The target is a lasso peptide biosynthesis B2 protein from Chloroflexota: MSTADGAASGRPARAFRHGQTILHSLLHPAHRRLLRQTIALSARLPALFDLPLPEMMARLTPTQTDLPLPPDDIRRLADAVAAWHFWSPLGICLRRSLLRYVLLRRAGLPVQIVFGARLKTPTEGGGLGGHAWLVLQGQPYHEDPANYTAFVEMYRYPPDPKCAA

The starting design is a three-helix minibinder of 69 residues: MRSARERLEELLEEIKRRREEGDEKFREFKRKFIEKVKRYMEFGDDSVPDEVLEEMVEELEEMWERVKR

The two are predicted to dock like this:
């Protein structure tokens, strides 16, 4: 029986994988420090979001590439912390993308973050919808097309992806 | 009837169609747009009273008219 036949794709399965990621990080000293740093970063995001976006992104953008971890591991950690911080006043998509942005640039990947906007349908409750996603080499990075094709790009940082972290 | 919602939708479609290449005023408008609305989007608090939405759309439309010239 294939382990891929649906059991791992639901919301409960994602929560379980996030919990495993956090537990693994707690059990390894080097990863424990990174986990703590990522949690602290997530806690600071709401206050940073009060700043104009260029100022927020400049403060978030690392000045050095000091994180020698594979991008898959970084994305898993960032996603797990974002999901864990469910009581944040910021939406999970924004938090996930900001955490991914910071950690991936620390790892040397010259990602850009894009902030987009759309109008929600009446069946979605109306109002404004926002999303943030990453771009690498001109292409959306590990983001389902359904999560960005309906959005109008409003702001991108850095303007030149080769700007040093 | 042109509700605030309908006007905002039209504005977003106009923004999507416009070429941004070499147009610093348009890029600055988009940045100001997202700065004005970011607190009312799924980034954070998602609820917007109708009166606030109307005032916001009116201001965004005025800003957009200045850029379109």
């Amino acid at each position: 029986m294939s382990t891929a036949d649906g059991a791992a794709s639901g919301r409960p399965a994602r929560a379980f994988r996030h919990g495993q990621t956090i537990l693994h990080s707690l059990l390894h000293p080097a990863h424990r420090r990174l986990l703590r740093q990522t949690i602290a970063l997530s806690a600071r995001l709401p206050a940073l979001f009060d700043l104009p976006l260029p100022e927020m992104m400049a403060r978030l953008t690392p000045t050095q590439t000091d994180l020698p971890l594979p991008p898959d591991d970084i994305r898993r950690l960032a996603d797990a912390v974002a999901a864990w911080h469910f009581w944040s006043p910021l939406g999970i998509c924004l938090r996930r993308s900001l955490l991914r942005y910071v950690l991936l640039r620390r790892a040397g990947l010259p990602v850009q973050i894009v902030f987009g906007a759309r109008l929600k349908t009446p069946t979605e409750g109306g109002g404004l919808g926002g999303h943030a996603w990453l771009v690498l080499q001109g292409q959306p990075y590990h983001e389902d097309p359904a999560n960005y094709t309906a959005f109008v790009e409003m702001y991108r940082y850095p303007p030149d992806p080769k700007c040093a972290a | 009837m042109r509700s605030a919602r309908e006007r905002l939708e039209e504005l977003l479609e106009e923004i999507k169609r416009r070429r941004e290449e070499g147009d610093e005023k348009f890029r600055e408008f988009k940045r100001k747009f997202i700065e004005k609305v970011k607190r009312y989007m799924e980034f954070g608090d998602d609820s917007v009273p109708d009166e606030v939405l109307e005032e916001m759309v009116e201001e965004l439309e005025e800003m957009w008219e200045r850029v379109k010239r």

The site spans target strands carrying Leu119, Leu128, Val152 and Met154, and a helix-and-loop stretch from Phe49 to Pro54. The binder's first helix lies against the strands, while its second helix and the following loop reach both regions. All structures and effects on binding described here are computed, not measured. Each mutant is compared with its parent, the best design up to that point.

K30A, in the second helix, leaves predicted binding about the same. Alanine rests against target Met154 just as lysine does, which suggests that this contact needs neither a long side chain nor a positive charge. Binder Leu12 now reaches Met154 and binder Arg19 meets target Glu153, while binder Ile34 loses target Leu53. The starting design remains the parent.

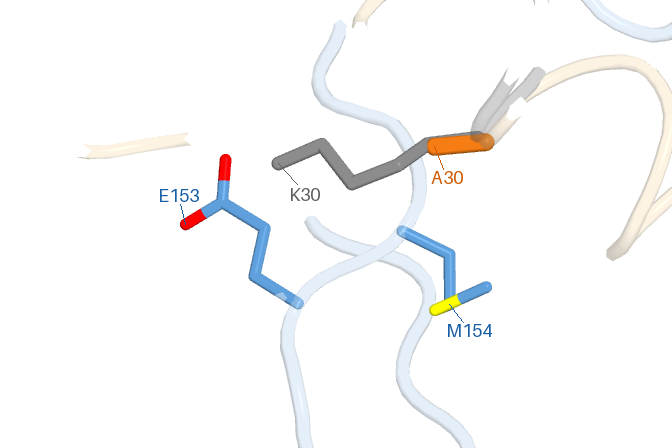
K30A beside target Glu153 and Met154, with the old side chain in gray, the new one in orange and target residues in blue. Each close-up shows one of several predicted models, with close polar atoms joined by dashes; the text follows the consensus of the predictions, so the two can differ.

F33M+E35F+R39F is predicted to weaken binding greatly. The mutant cannot be placed reliably, so only the old contacts offer clues. In the parent's second helix, Phe33 covers target Met154, Glu35 lies against target Pro52 and Leu53 and hydrogen-bonds to the Leu53 backbone, and Arg39 has no consistent partner. A phenyl ring cannot replace that hydrogen bond, but any of the three mutations could contribute.

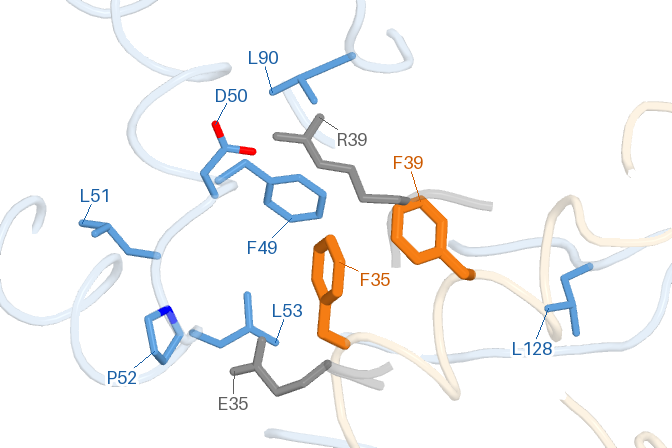
E35F and R39F, laid onto the parent's pose, with target Phe49 through Leu53, Leu90 and Leu128.

K30A+E42G gives a predicted gain and becomes the parent. Binder Ala30 keeps its contact with target Met154. In the binder's loop, Glu42 only grazes target Gly91, Lys120 and Leu128 through Gly130, whereas Gly42 brushes target Phe49 and Pro89 through Gly91. Since K30A alone changes little, the glycine is the likely cause, perhaps because it lets the loop bend more freely. The gain comes despite a lost salt bridge between binder Asp46 and target Lys120.

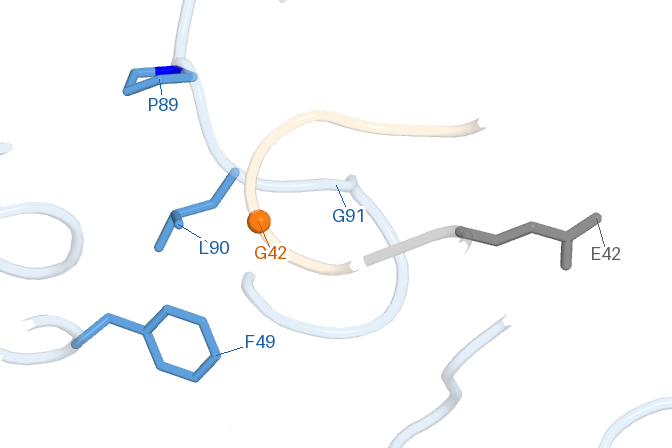
E42G near target Phe49, Pro89, Leu90 and Gly91, with the old binder laid onto the new pose.

With A30E, computed binding goes down. Glutamate still touches target Met154, but binder Leu12 no longer does, and new backbone hydrogen bonds from the binder's loop to target Gly91 and Gly130 do not compensate. As lysine and alanine are both accepted here, a negative charge beside the methionine is a likelier problem than length alone.

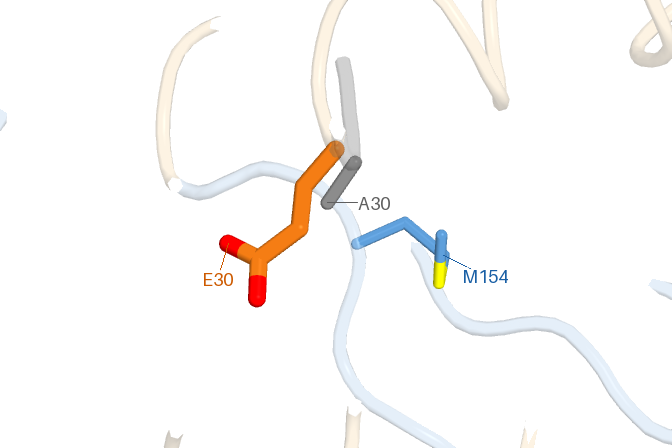
A30E next to target Met154.

E9Q+R31Y+V48I makes little difference to predicted binding and is not kept. Binder Gln9 stays on target Leu119, and binder Tyr31 takes over arginine's contacts with target Pro54 and Tyr155. In the binder's loop, the larger Ile48 settles against target Leu128, which valine only skims. The same surfaces are therefore covered in much the same way.

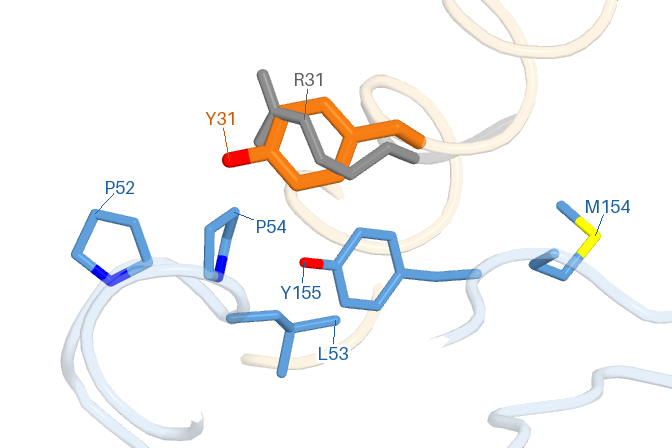
R31Y with target Pro52, Leu53, Pro54, Met154 and Tyr155.

L12M+I15L, both in the first helix, is expected to hurt binding. Binder Leu12 contacts target Arg118 and Met154, and methionine extends that reach to Ala117, Leu119 and Val152. At binder position 15, leucine keeps Met154 but gives up Val152. Touching more residues need not mean fitting better: the original pair may match these strands more closely, though the two effects cannot be separated.

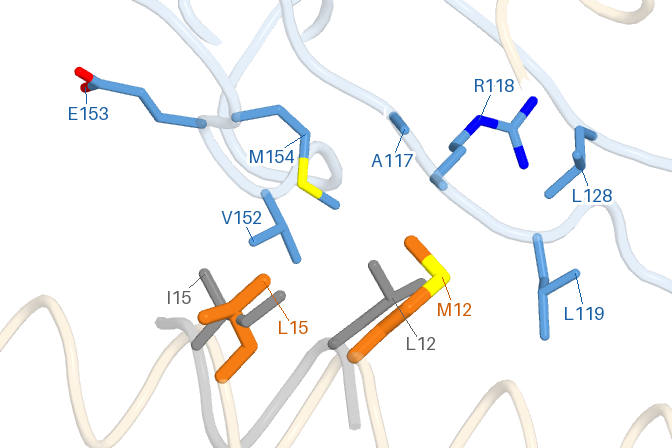
L12M and I15L with target Ala117 through Leu119 and Val152 through Met154.

I34S brings a large predicted loss. Isoleucine in the second helix presses against target Met154, while serine makes only glancing contact with it and with target Leu53 and Tyr155. A small polar side chain probably leaves this hydrophobic space underfilled, and burying a hydroxyl without a partner is costly.

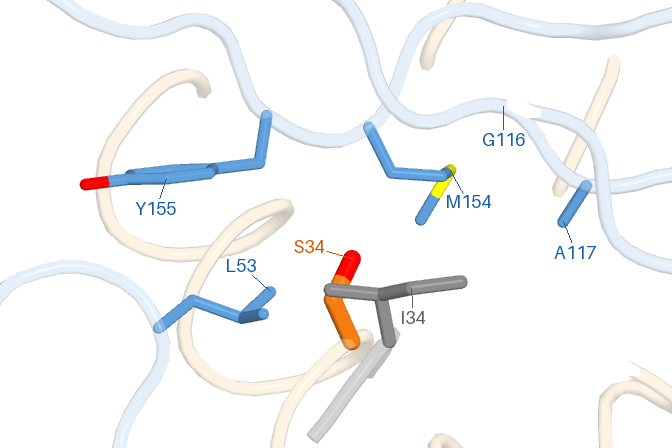
I34S among target Leu53, Gly116, Ala117, Met154 and Tyr155.

For R31Y+V48I, computed binding is essentially unchanged. Binder Tyr31 again replaces arginine against target Pro54 and Tyr155, and binder Ile48 again firms up the contact with target Leu128. Binder Asp46 also regains its salt bridge to target Lys120, but exposed ion pairs often contribute little. The parent stays as it is.

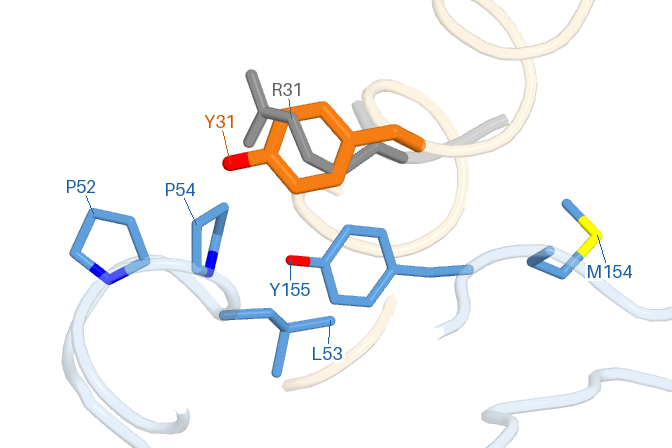
R31Y beside target Pro54, Met154 and Tyr155.

A30D+I34L+E35D is predicted to impair binding severely. No dependable pose emerges, so the new contacts are unknown. In the parent, Ala30 and Ile34 both sit on target Met154, and Glu35 bonds to the backbone of target Leu53. An acid at position 30 recalls A30E, leucine branches differently from isoleucine, and aspartate may be too short for the hydrogen bond. None of these explanations is isolated.

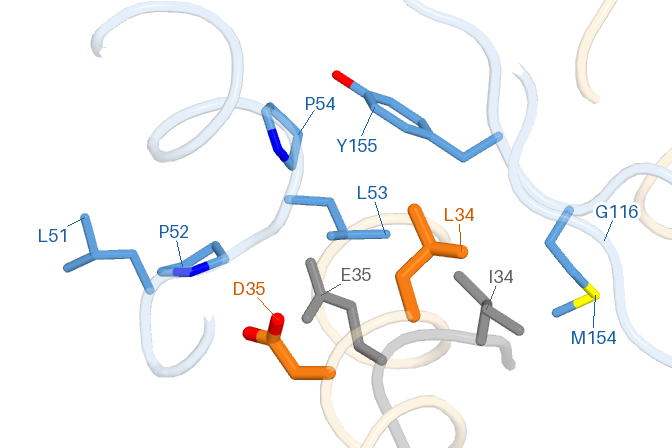
I34L and E35D with target Leu51 through Pro54, Met154 and Tyr155.

I34V+F43M lowers computed binding. Binder Val34 still meets target Met154, though with one carbon fewer, and loop position 43 trades phenylalanine's contact with target Pro89 for methionine's with target Phe49. Reduced bulk at position 34 would agree with the serine result, but losing the aromatic ring could matter as well.

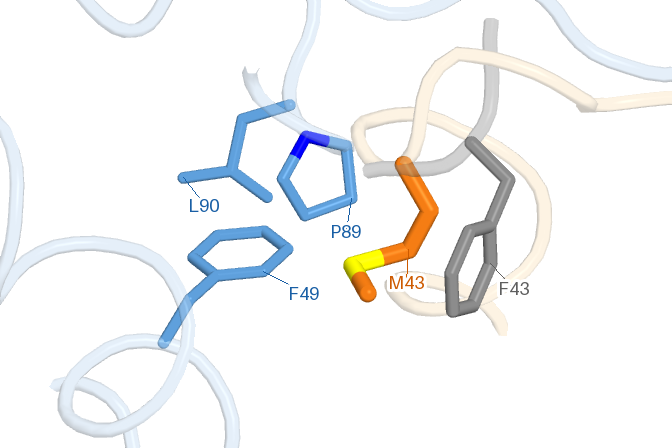
F43M near target Phe49, Pro89 and Leu90.

R5M+A30R+R31Y is expected neither to help nor to hurt, and is not carried forward. Near the start of the first helix, binder Met5 loses arginine's hydrogen bond to the backbone of target Lys120, but keeps target Leu119 and adds Gly126 and Gly127. Binder Arg30 stays on target Met154, while Tyr31 holds target Tyr155 without Pro54. Gains and losses may simply cancel.

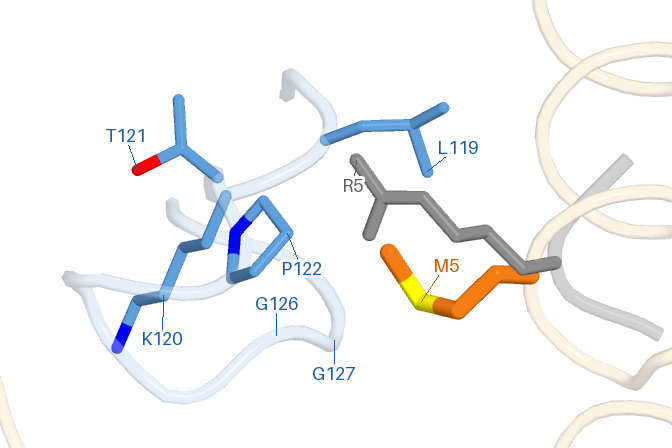
R5M with target Leu119 through Pro122, Gly126 and Gly127.

With R5M+A30M, computed binding falls steeply. This time binder Met5 loses both Leu119 and Lys120 on the target and scarcely reaches Gly127. Binder Met30 keeps target Met154, but the first helix rearranges, with Leu8 leaving target Leu119 and Leu12 leaving Met154. Since R5M is tolerated in the previous mutant, methionine at position 30, or this particular pairing, may be disturbing the helix's fit.

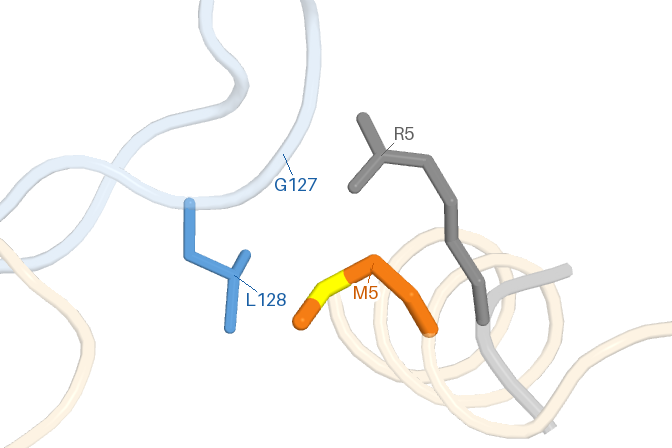
R5M near target Gly127 and Leu128, with the old binder laid onto the new pose.

K38R is predicted to weaken binding. From the second helix, lysine hydrogen-bonds to the backbone of target Phe49 and Leu51 and lies against Phe49 and Leu53. Arginine keeps those bonds and adds one to target Asp50, but its packing moves from Leu53 to Asp50. The compact ammonium group may suit this cluster of carbonyls better than a broad guanidinium does.

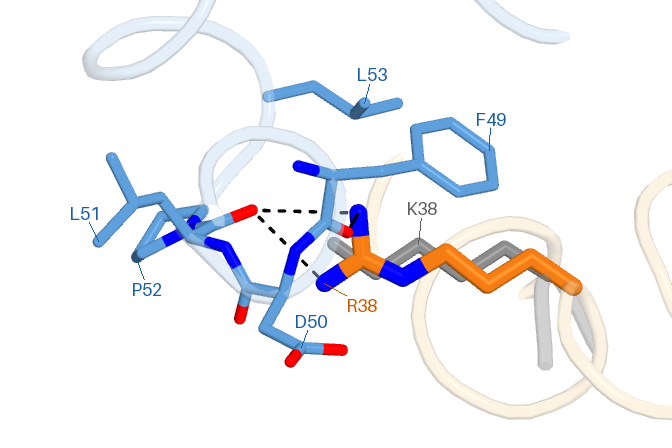
K38R beside target Phe49 through Leu53.

L8I+F29Y+R31Y is predicted to improve binding, and all three mutations pass into the parent. Binder Ile8 retains target Leu119, and position 29 has no lasting target contact before or after. Binder Tyr31 keeps target Pro54 and Tyr155, and its backbone now hydrogen-bonds to that of Met154. Binder Phe33 also gains target Leu128. Earlier mutants containing R31Y show no gain, so the other mutations may help seat the helices, but the credit belongs to the set.

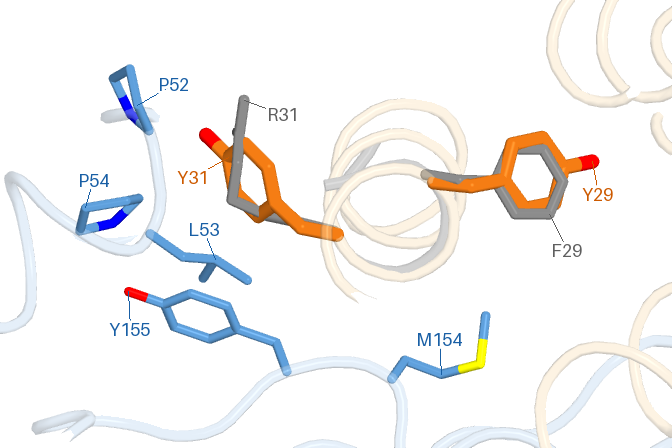
R31Y and F29Y with target Pro52 through Pro54, Met154 and Tyr155.

I15E+F43L produces a large predicted loss. Binder Ile15 covers target Val152 and Met154, whereas glutamate holds neither. The binder shifts, and its Leu12 contact and Tyr31 backbone bond with Met154 both disappear. Position 43 has no stable target contact in this parent or the mutant, so suspicion falls on the charge at a hydrophobic position, although F43L cannot be excluded.

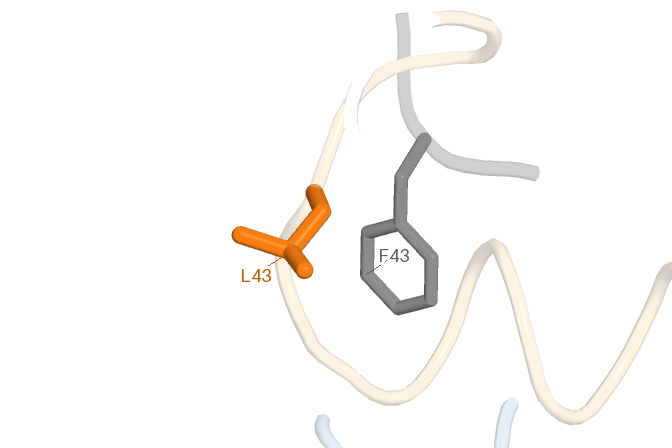
F43L, with the old binder laid onto the new pose and no target residue near enough to draw.

R5L is predicted to strengthen binding and joins the parent. Arginine's hydrogen bond to the backbone of target Lys120 gives way to a nonpolar contact between leucine and target Leu119. In the binder's loop, Asp45 and Asp46 gain backbone hydrogen bonds to Lys120 and Ser47 bonds to target Gly126, although binder Phe33 and Met41 lose target Leu128. Leucine may both suit Leu119 and leave room for the loop to close in.

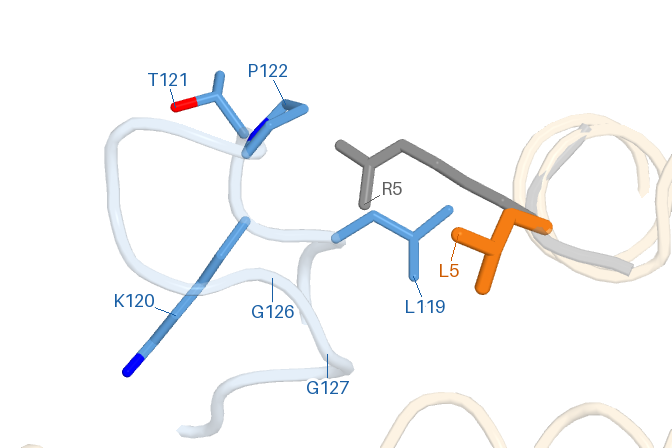
R5L with target Leu119 through Pro122, Gly126 and Gly127.

E9Q is expected to hurt binding badly. Glutamine touches target Leu119 as glutamate does, so the local contact does not explain the result. Farther away, binder Tyr31 loses its backbone bond to target Met154, and binder Asp45 and Asp46 lose theirs to target Lys120. The same mutation is tolerated alongside R31Y+V48I in an earlier parent, which suggests that its effect depends on the surrounding sequence.

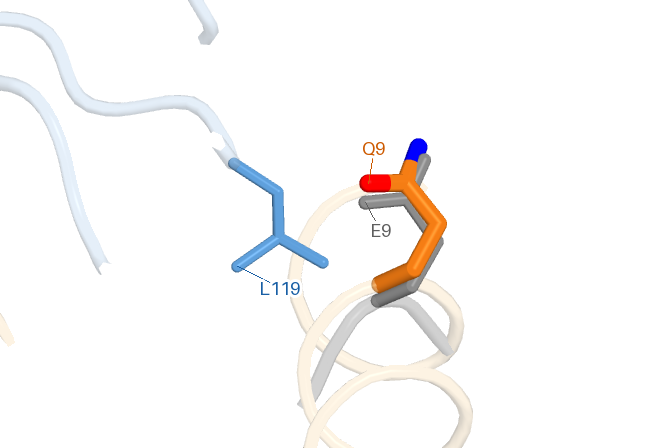
E9Q next to target Leu119.

The best design carries R5L+L8I+F29Y+K30A+R31Y+E42G and is predicted to bind far better than the starting design, with a confidently modelled interface. Its sequence is: MRSALERIEELLEEIKRRREEGDEKFREYAYKFIEKVKRYMGFGDDSVPDEVLEEMVEELEEMWERVKR

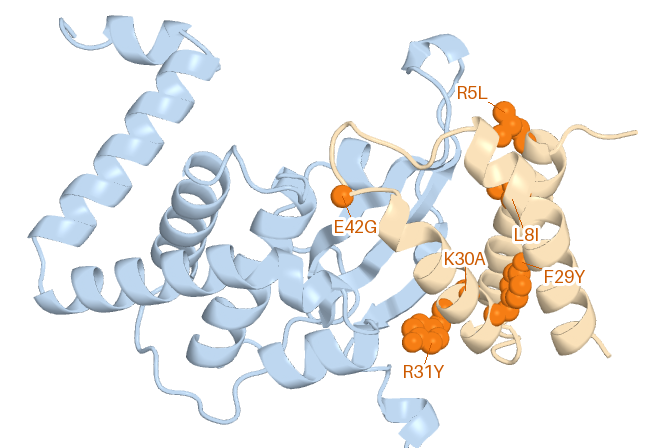
The final complex, with the target in pale blue, the binder in pale orange and side chains that differ from the start as orange spheres.

Against this target, the predictions favor a closely fitted nonpolar surface over the strands. Binder Leu5 and Ile8 cover target Leu119, with glutamate preferred to glutamine at neighboring position 9 in the final sequence. Binder Leu12, Ile15, Ala30, Phe33 and Ile34 surround target Met154, and the clearest evidence is for a full-sized hydrophobic side chain at position 34. Binder Tyr31 lies on target Pro54 and Tyr155, a surface that arginine can also cover.

Around that core, the predictions favor hydrogen bonds to the target's backbone, from binder Glu35 to target Leu53 and from binder Lys38 to target Phe49 and Leu51. They also favor glycine at binder position 42, whose backbone pairs with target Gly91 in the final model. The rest of that loop sets binder Phe43 against target Phe49, Leu94 and Phe115, and runs on along target Lys120 and Gly126 through Leu128.

The changes to avoid are an acid at binder position 30, a small polar residue at 34 and arginine at 38. On the less direct evidence of combined mutations, the predictions also disfavor a charge at 15, methionine at 12 or 30, and replacing Glu35 with a side chain unable to bond to the target's backbone.